Side-chain substitutions in a minibinder against a metagenomic tail protein

The target is a tail protein from metagenomes, possibly a single domain of it, with the sequence: MKYFQMFRITGVANSITYDSGLKSTESEKKRLVSCHISVEKYAATDDNEVQGWHERAKVFDIPEKMFPTELNNATAMTAAGSKIQSVPVDLDIPVGEIFKVAIKCAATDVDVRGAYEYEIIT

The 63-residue binder starts as: SFFYNMTTKERMKALNRLKKKGVIIEDDYQRFKAALENGESDDSDYIRDLGLLLEAYRERYGQ

Computed backbone of the complex, before any changes:
């Protein structure tokens, strides 16, 4: 059976901001199937990166421009709604370890929201 | 996005379907339900999260 854990990241310019993450516990050891990610920005020109981290190991690093992005134009943003892209991961998370999505912001603050799709494999 | 064109009643039906399928935990269900019942705006965190969840579910399991 698959579950979804929602996340929101309020990114900070010139830094990497991490979600609290998806944690495996003894009672609920988890396999991360996919991250479903939406990038929320007002400016189109920055070189931001959406990253996935298993503890200190970077599992993915995807330029934000590869994601479907709502236009900075308020009319287009509202009419288009949220756009998501699914990143397959297929990673068993050892007990006590955490997988985190992160946003590396360039000159502007960029927000990310999404869901970890996971299975319980105990 | 199909979610933002849905009425509150349609959104509640979709939420209840996800609950019945067991893909969300009870605490999340109650937060989404409360957000819909309280008439929270489409820009609120819980309404946007629900929309994202429904889009992710459709993409994963077919629409």
């Amino acid at each position: 059976m698959k579950y979804f854990q929602m996340f929101r990241i309020t990114g900070v310019a010139n830094s990497i901001t991490y979600d609290s993450g998806l944690k495996s516990t003894e009672s609920e050891k988890k396999r991360l199937v996919s991250c479903h990610i939406s990038v929320e920005k007002y400016a189109a020109t920055d070189d931001n990166e959406v990253q996935g981290w298993h503890e200190r190991a970077k599992v993915f690093d995807i330029p934000e421009k590869m994601f479907p992005t709502e236009l900075n134009n308020a009319t287009a943003m509202t009419a288009a709604g949220s756009k998501i892209q699914s990143v397959p991961v297929d990673l068993d998370i050892p007990v006590g370890e955490i997988f985190k999505v992160a946003i590396k912001c360039a000159a502007t603050d960029v927000d990310v929201r999404g869901a970890y799709e996971y299975e319980i494999i105990t | 996005s199909f979610f933002y064109n849905m009425t509150t009643k349609e959104r509640m039906k979709a939420l209840n379907r996800l609950k019945k399928k067991g893909v969300i935990i009870e605490d999340d269900y109650q937060r989404f339900k409360a957000a819909l019942e309280n008439g929270e705006s489409d820009d609120s965190d819980y309404i946007r999260d629900l929309g994202l969840l429904l889009e992710a579910y459709r993409e994963r399991y077919g629409q």

All structures and binding effects described here are computed predictions, and none has been measured.

The first trial, D45->R, reverses a charge in the binder's third helix. The starting design has no reliable placement on the target, so no contacts can be assigned to the aspartate. The variant underperforms in silico. It too lacks a dependable pose, leaving no structural explanation, and the starting design remains the parent sequence, the one on which the next substitution is made.

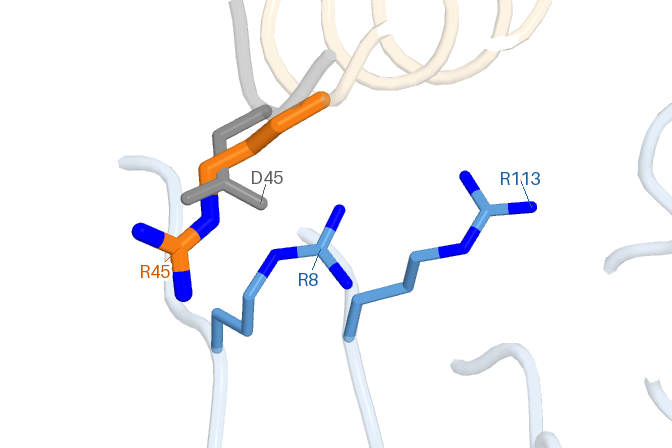
D45->R near target R8 and R113, with the old side chain in gray, the new one in orange and target residues in blue. Here and below, any dashes link polar atoms that lie close in one sampled model; the text follows the consensus of the predictions, so the two can differ.

Trial 2 makes the opposite charge reversal one turn along the helix, R48->E, where the arginine has no established partner. Predicted binding is reduced. The glutamate cannot be placed with confidence either, and the parent keeps its arginine.

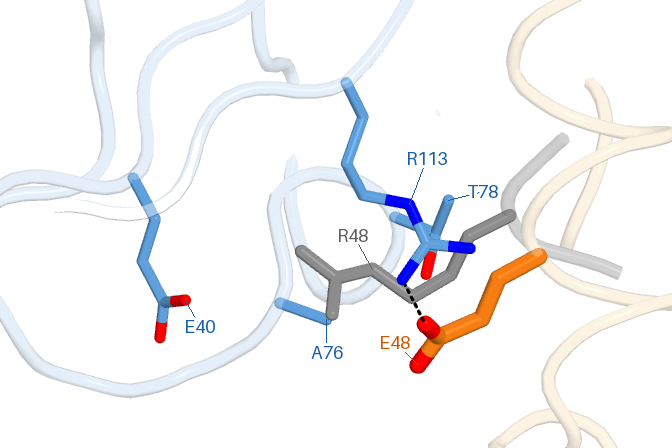
R48->E with target E40, A76, T78 and R113.

In trial 3, D49->Q exchanges another third-helix aspartate, its contacts also unknown, for a longer, neutral amide. By the model, this design is less likely to bind. The negative charge may be useful, but without a settled pose that is conjecture. D49 stays.

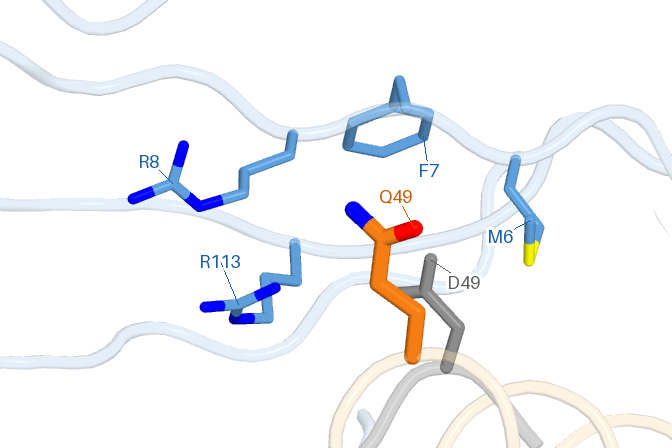
D49->Q with target M6, F7, R8 and R113.

Trial 4, R60->F, puts an aromatic ring near the end of the same helix, in place of an arginine with no assignable contacts. The variant underperforms the parent in silico and is dropped. Its placement is still uncertain, so the loss cannot be traced to any interaction.

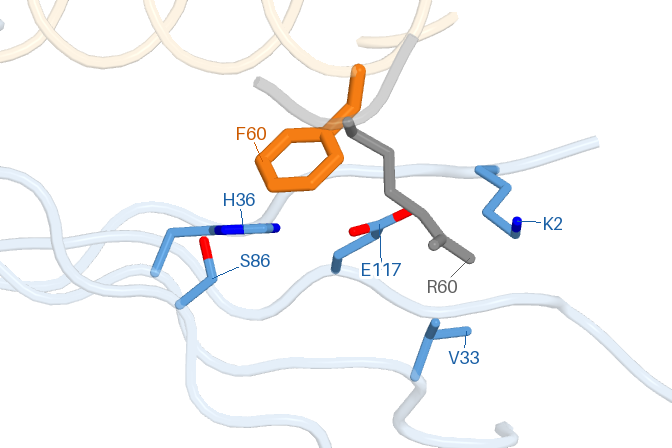
R60->F with target K2, V33, H36, S86 and E117.

Next door, trial 5 removes only a hydroxyl group with Y61->F. What the tyrosine touches is unresolved. Predicted binding is essentially unchanged, and no reliable pose emerges. The hydroxyl seems to matter little at this stage, and the parent is retained.

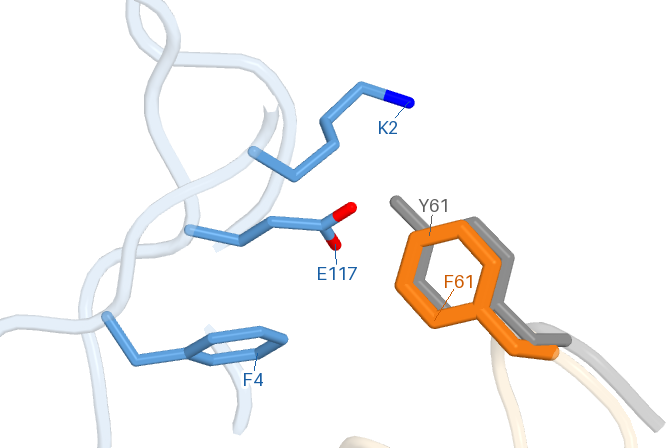
Y61->F with target K2, F4 and E117.

Trial 6 tests L53->H, replacing a leucine of undefined contacts in the middle of the third helix with a more polar ring. The model rates binding as less likely. A need for a nonpolar side chain would fit, although the uncertain pose cannot confirm it. The leucine is kept.

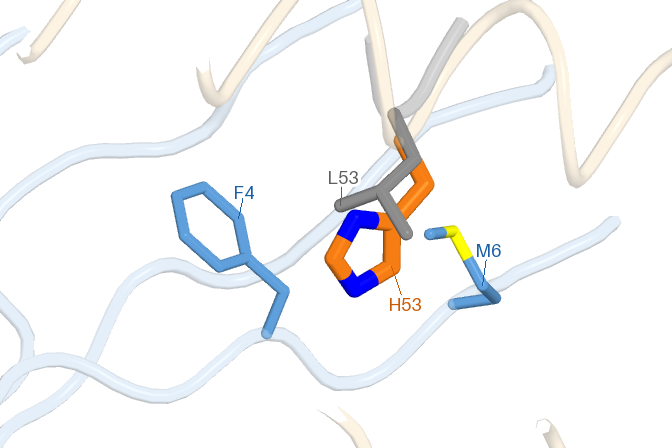
L53->H with target F4 and M6.

Trial 7 moves to the binder's second helix, where D28->E lengthens an acidic side chain that has no known partner. This leaves predicted binding about where it was. The complex remains poorly defined, and the substitution is not adopted.

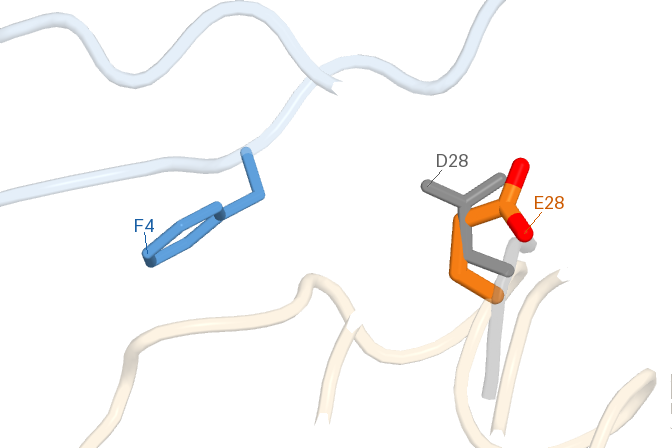
D28->E with target F4.

In trial 8, A56->V adds two methyl groups to a third-helix alanine, again with no contacts to go on. The modelled interface improves, and the binder now takes a confident pose. V56 rests against target F4, H36 and I84. The branched side chain probably fills a largely nonpolar space that alanine is too small to occupy, helping to fix the helix against the target's strands. This variant becomes the parent sequence.

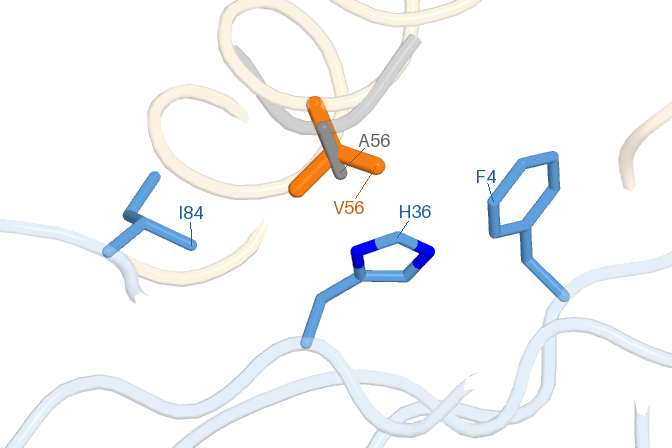
A56->V with target F4, H36 and I84.

Trial 9, V23->I, slightly enlarges a binder loop residue that lies against target F4. Predicted binding is reduced. The isoleucine still touches F4 and even forms a main-chain hydrogen bond with it, so the contacts do not explain the decline. An added hydrogen bond does not guarantee a better design, and V23 stays.

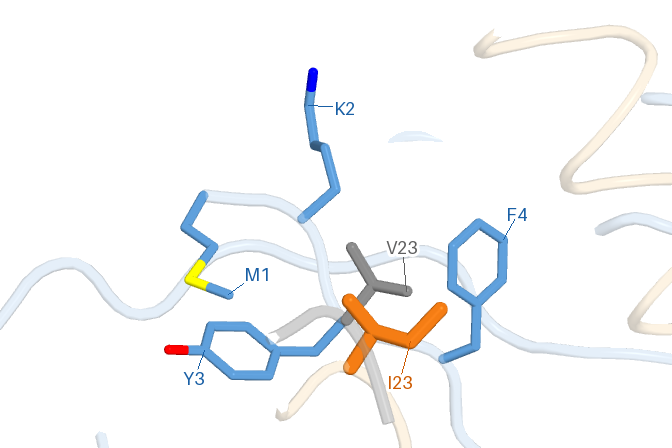
V23->I with target M1, K2, Y3 and F4.

Trial 10 returns to the third helix with L53->M. The leucine is now seen to nestle against target F4 and M6. The modelled interface deteriorates. Methionine reaches both residues too, while binder L52 gains contact with target M6 and binder D49 stops packing against target R8. Since histidine also fared poorly, leucine's branched, nonpolar shape may suit this spot better than either a flexible chain or a polar ring. The parent is unchanged.

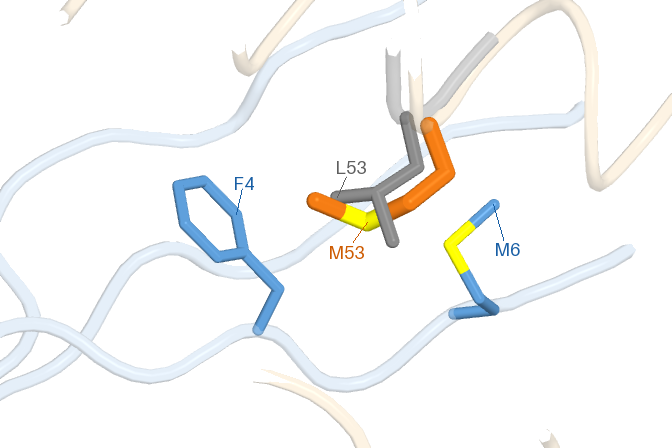
L53->M with target F4 and M6.

In trial 11, E55->A shortens a third-helix glutamate that leans on target I84. The resulting design underperforms in silico. Alanine makes no lasting contact with the target, and the packing of binder D49 on target R8 is again lost. The glutamate, which is retained, may help by covering the isoleucine with its methylene groups: a charged residue can supply nonpolar surface as well.

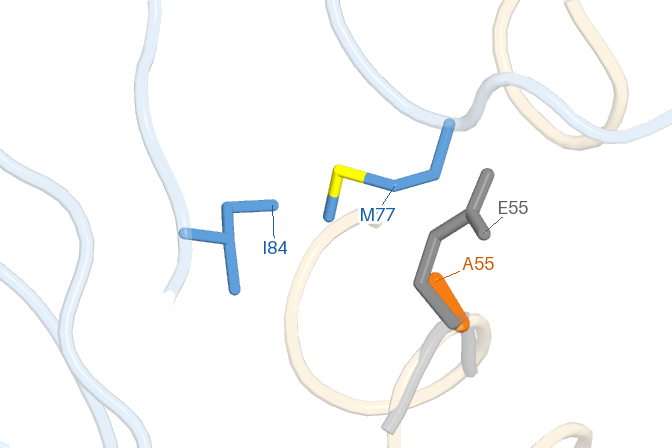
E55->A with target M77 and I84.

Trial 12 is Y61->V, at the end of the third helix. The tyrosine hydrogen-bonds to target K2 and E117 and also lies against K2. Despite giving up these interactions, the variant outperforms its parent in silico. Valine has no persistent target contact in this model, but binder I25 now meets target Q5, and binder D28 touches target M6 and hydrogen-bonds to its backbone. Removing the bulky ring, which the earlier phenylalanine preserved, may let the binder settle closer to that strand. Binder D49 loses its packing on target R8 here too, so that loss alone is unlikely to explain the previous two results. V61 is carried forward.

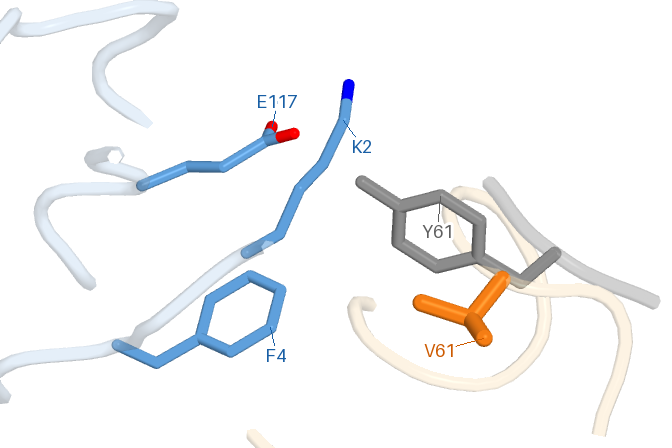
Y61->V with target K2, F4 and E117.

Trial 13 repeats R48->E on the current parent. Here the arginine forms a salt bridge with target E40, but it also presses against target R113, which carries the same charge. This time predicted binding is improved. E48 makes a hydrogen bond to R113 involving the backbone, and binder D45 gives up its salt bridge and hydrogen bond with R113 for a backbone hydrogen bond with target R8. Relief of repulsion between the arginines plausibly outweighs the lost bridges. The same substitution was unfavorable in trial 2, which suggests that it pays only once the rest of the binder is seated. E48 joins the parent sequence.

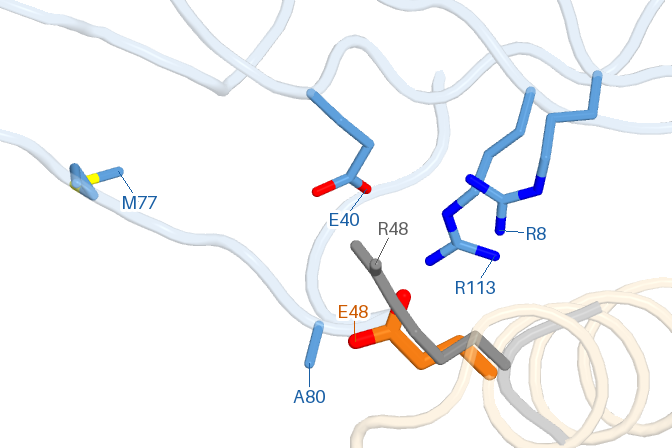
R48->E with target R8, E40, M77, A80 and R113.

Trial 14, D28->A, removes the second-helix carboxylate that hydrogen-bonds to the backbone of target M6, from a residue that also packs against M6. The design is far less likely to bind, by the model, and no longer has a reliable pose. The aspartate appears to anchor the binder to a main-chain group on the target strand, which alanine's methyl cannot do. Glutamate, neutral in the earlier unsettled design, at least kept the carboxylate. D28 is retained.

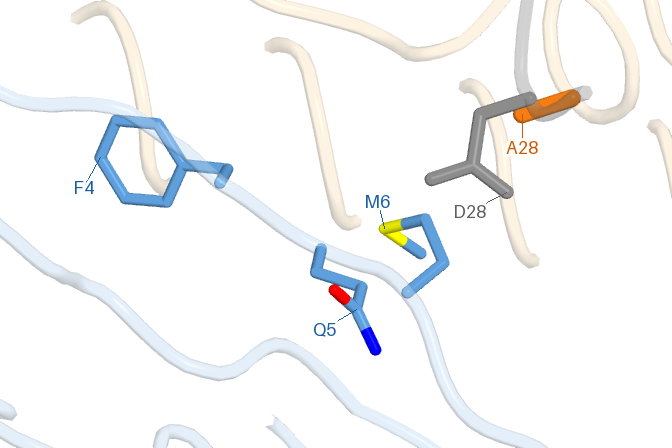
D28->A with target F4, Q5 and M6.

In trial 15, Y46->D replaces a third-helix tyrosine that has no regular contact with the target. The modelled interface improves. The aspartate does not touch the target either, and the new contact lies elsewhere, between binder Y4 and target A80. The effect is presumably indirect. Aspartate is often favorable near the start of a helix, and extra negative charge might complement the target's arginines, but the contacts establish neither explanation. D46 enters the parent sequence.

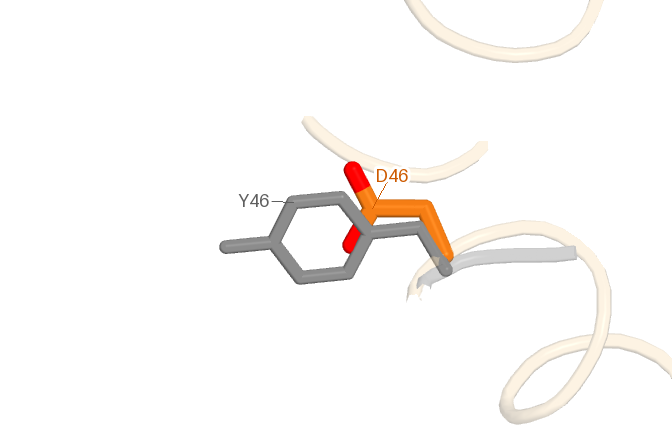
Y46->D, with no target residue close enough to be drawn.

Trial 16 tests R60->A in the third helix. The arginine forms a salt bridge with target E117 and lies along both E117 and H36, though it also sits near the positive charge of target K2. Predicted binding is sharply reduced. Alanine only grazes target F4 and E117, and binder V61, which in this parent rests on F4, loses that contact. Arginine's combination of reach and charge seems to secure this end of the helix, consistent with the earlier poor showing of phenylalanine. Here, unlike at position 48, the arginine is worth keeping despite a like-charged neighbor.

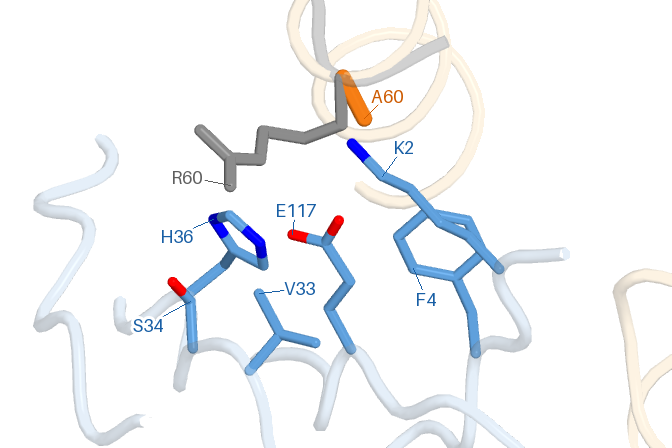
R60->A with target K2, F4, V33, S34, H36 and E117.

Trial 17, E48->A, trims the glutamate that has a backbone hydrogen bond with target R113 and lies close to the like-charged target E40. The variant performs about as well as its parent in silico. Alanine scarcely reaches R113, but binder D45 recovers its salt bridge and hydrogen bond with that residue. Meanwhile binder R31 comes near target R8, another positive charge, and binder Y4 leaves target A80. The gain in trial 13 therefore probably owes more to removing arginine than to adding glutamate. The parent keeps E48.

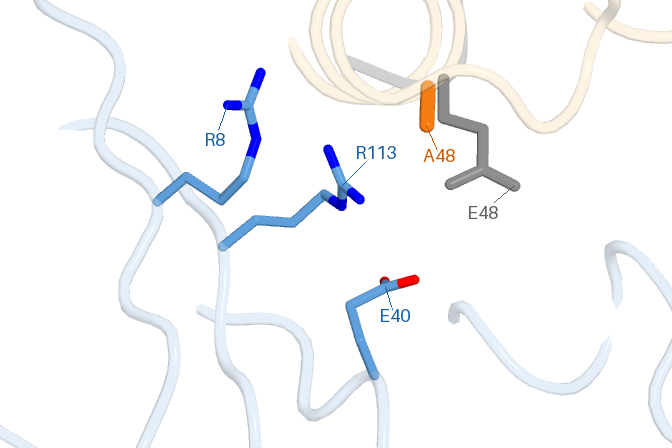
E48->A with target R8, E40 and R113.

Trial 18, V23->K, introduces a long, positive side chain in the binder loop, where the valine now shares a main-chain hydrogen bond with target F4. The modelled interface deteriorates severely, and the binder can no longer be placed with confidence. Lysine could make the same backbone bond in principle, so its bulk or charge is the likelier cause. Together with the isoleucine result, this suggests a position with little tolerance for anything larger than valine. The substitution is discarded.

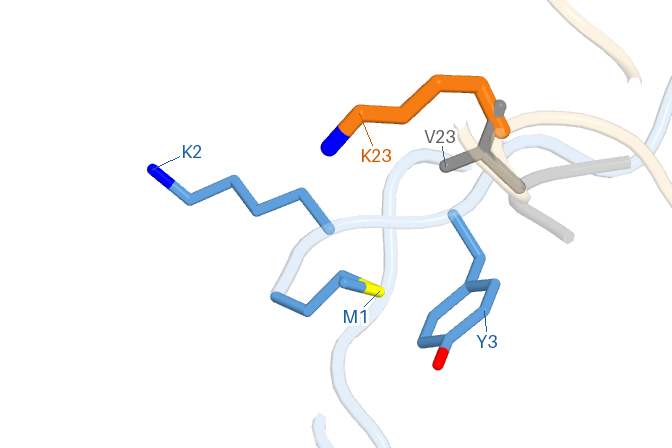
V23->K with target M1, K2 and Y3.

The best design overall is the one from trial 15, combining A56->V, Y61->V, R48->E and Y46->D. It has a confidently predicted interface and far outperforms the starting design in silico.

Its sequence is: SFFYNMTTKERMKALNRLKKKGVIIEDDYQRFKAALENGESDDSDDIEDLGLLLEVYRERVGQ

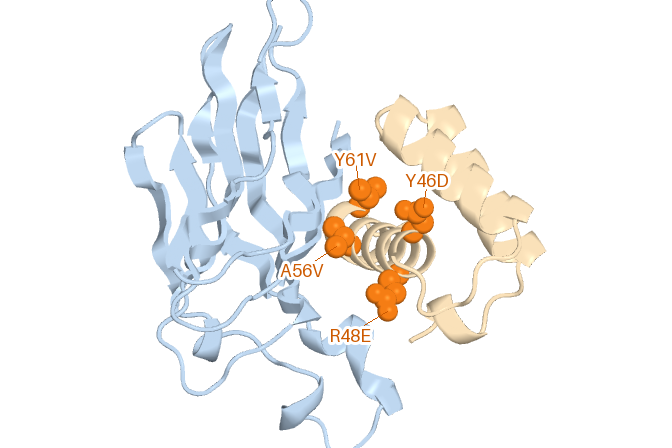
The final complex, with the target in pale blue, the binder in pale orange and the side chains that differ from the start as orange spheres.

Against this target, the predictions favor a helix that lays compact, branched, nonpolar side chains over target F4, M6, H36 and I84. Binder V56 and L53 are the best-supported choices, with alanine, apparently too small, disfavored at 56, and histidine and methionine at 53. Position 55 seems to need enough length to reach target I84. Binder F32, L52 and Y57 add to the packing but were not varied.

The favored design also grips the target strand from F4 to M6 through its backbone, using the main chain of binder V23 and a hydrogen bond from D28. Position 23 does better with valine than with isoleucine or lysine, and position 28 should keep a hydrogen-bond acceptor. At 61, a small valine is preferred to tyrosine, even at the cost of hydrogen bonds.

Around this core, the predictions favor matched charges: binder R60 against target E117, acidic D45 against target R8, and D49 against both R8 and R113. Once the binder is seated, arginine is best avoided at 48, beside target R113, where glutamate and alanine serve about equally. Away from direct contact, aspartate is favored over tyrosine at 46, for reasons the modelled structures leave open.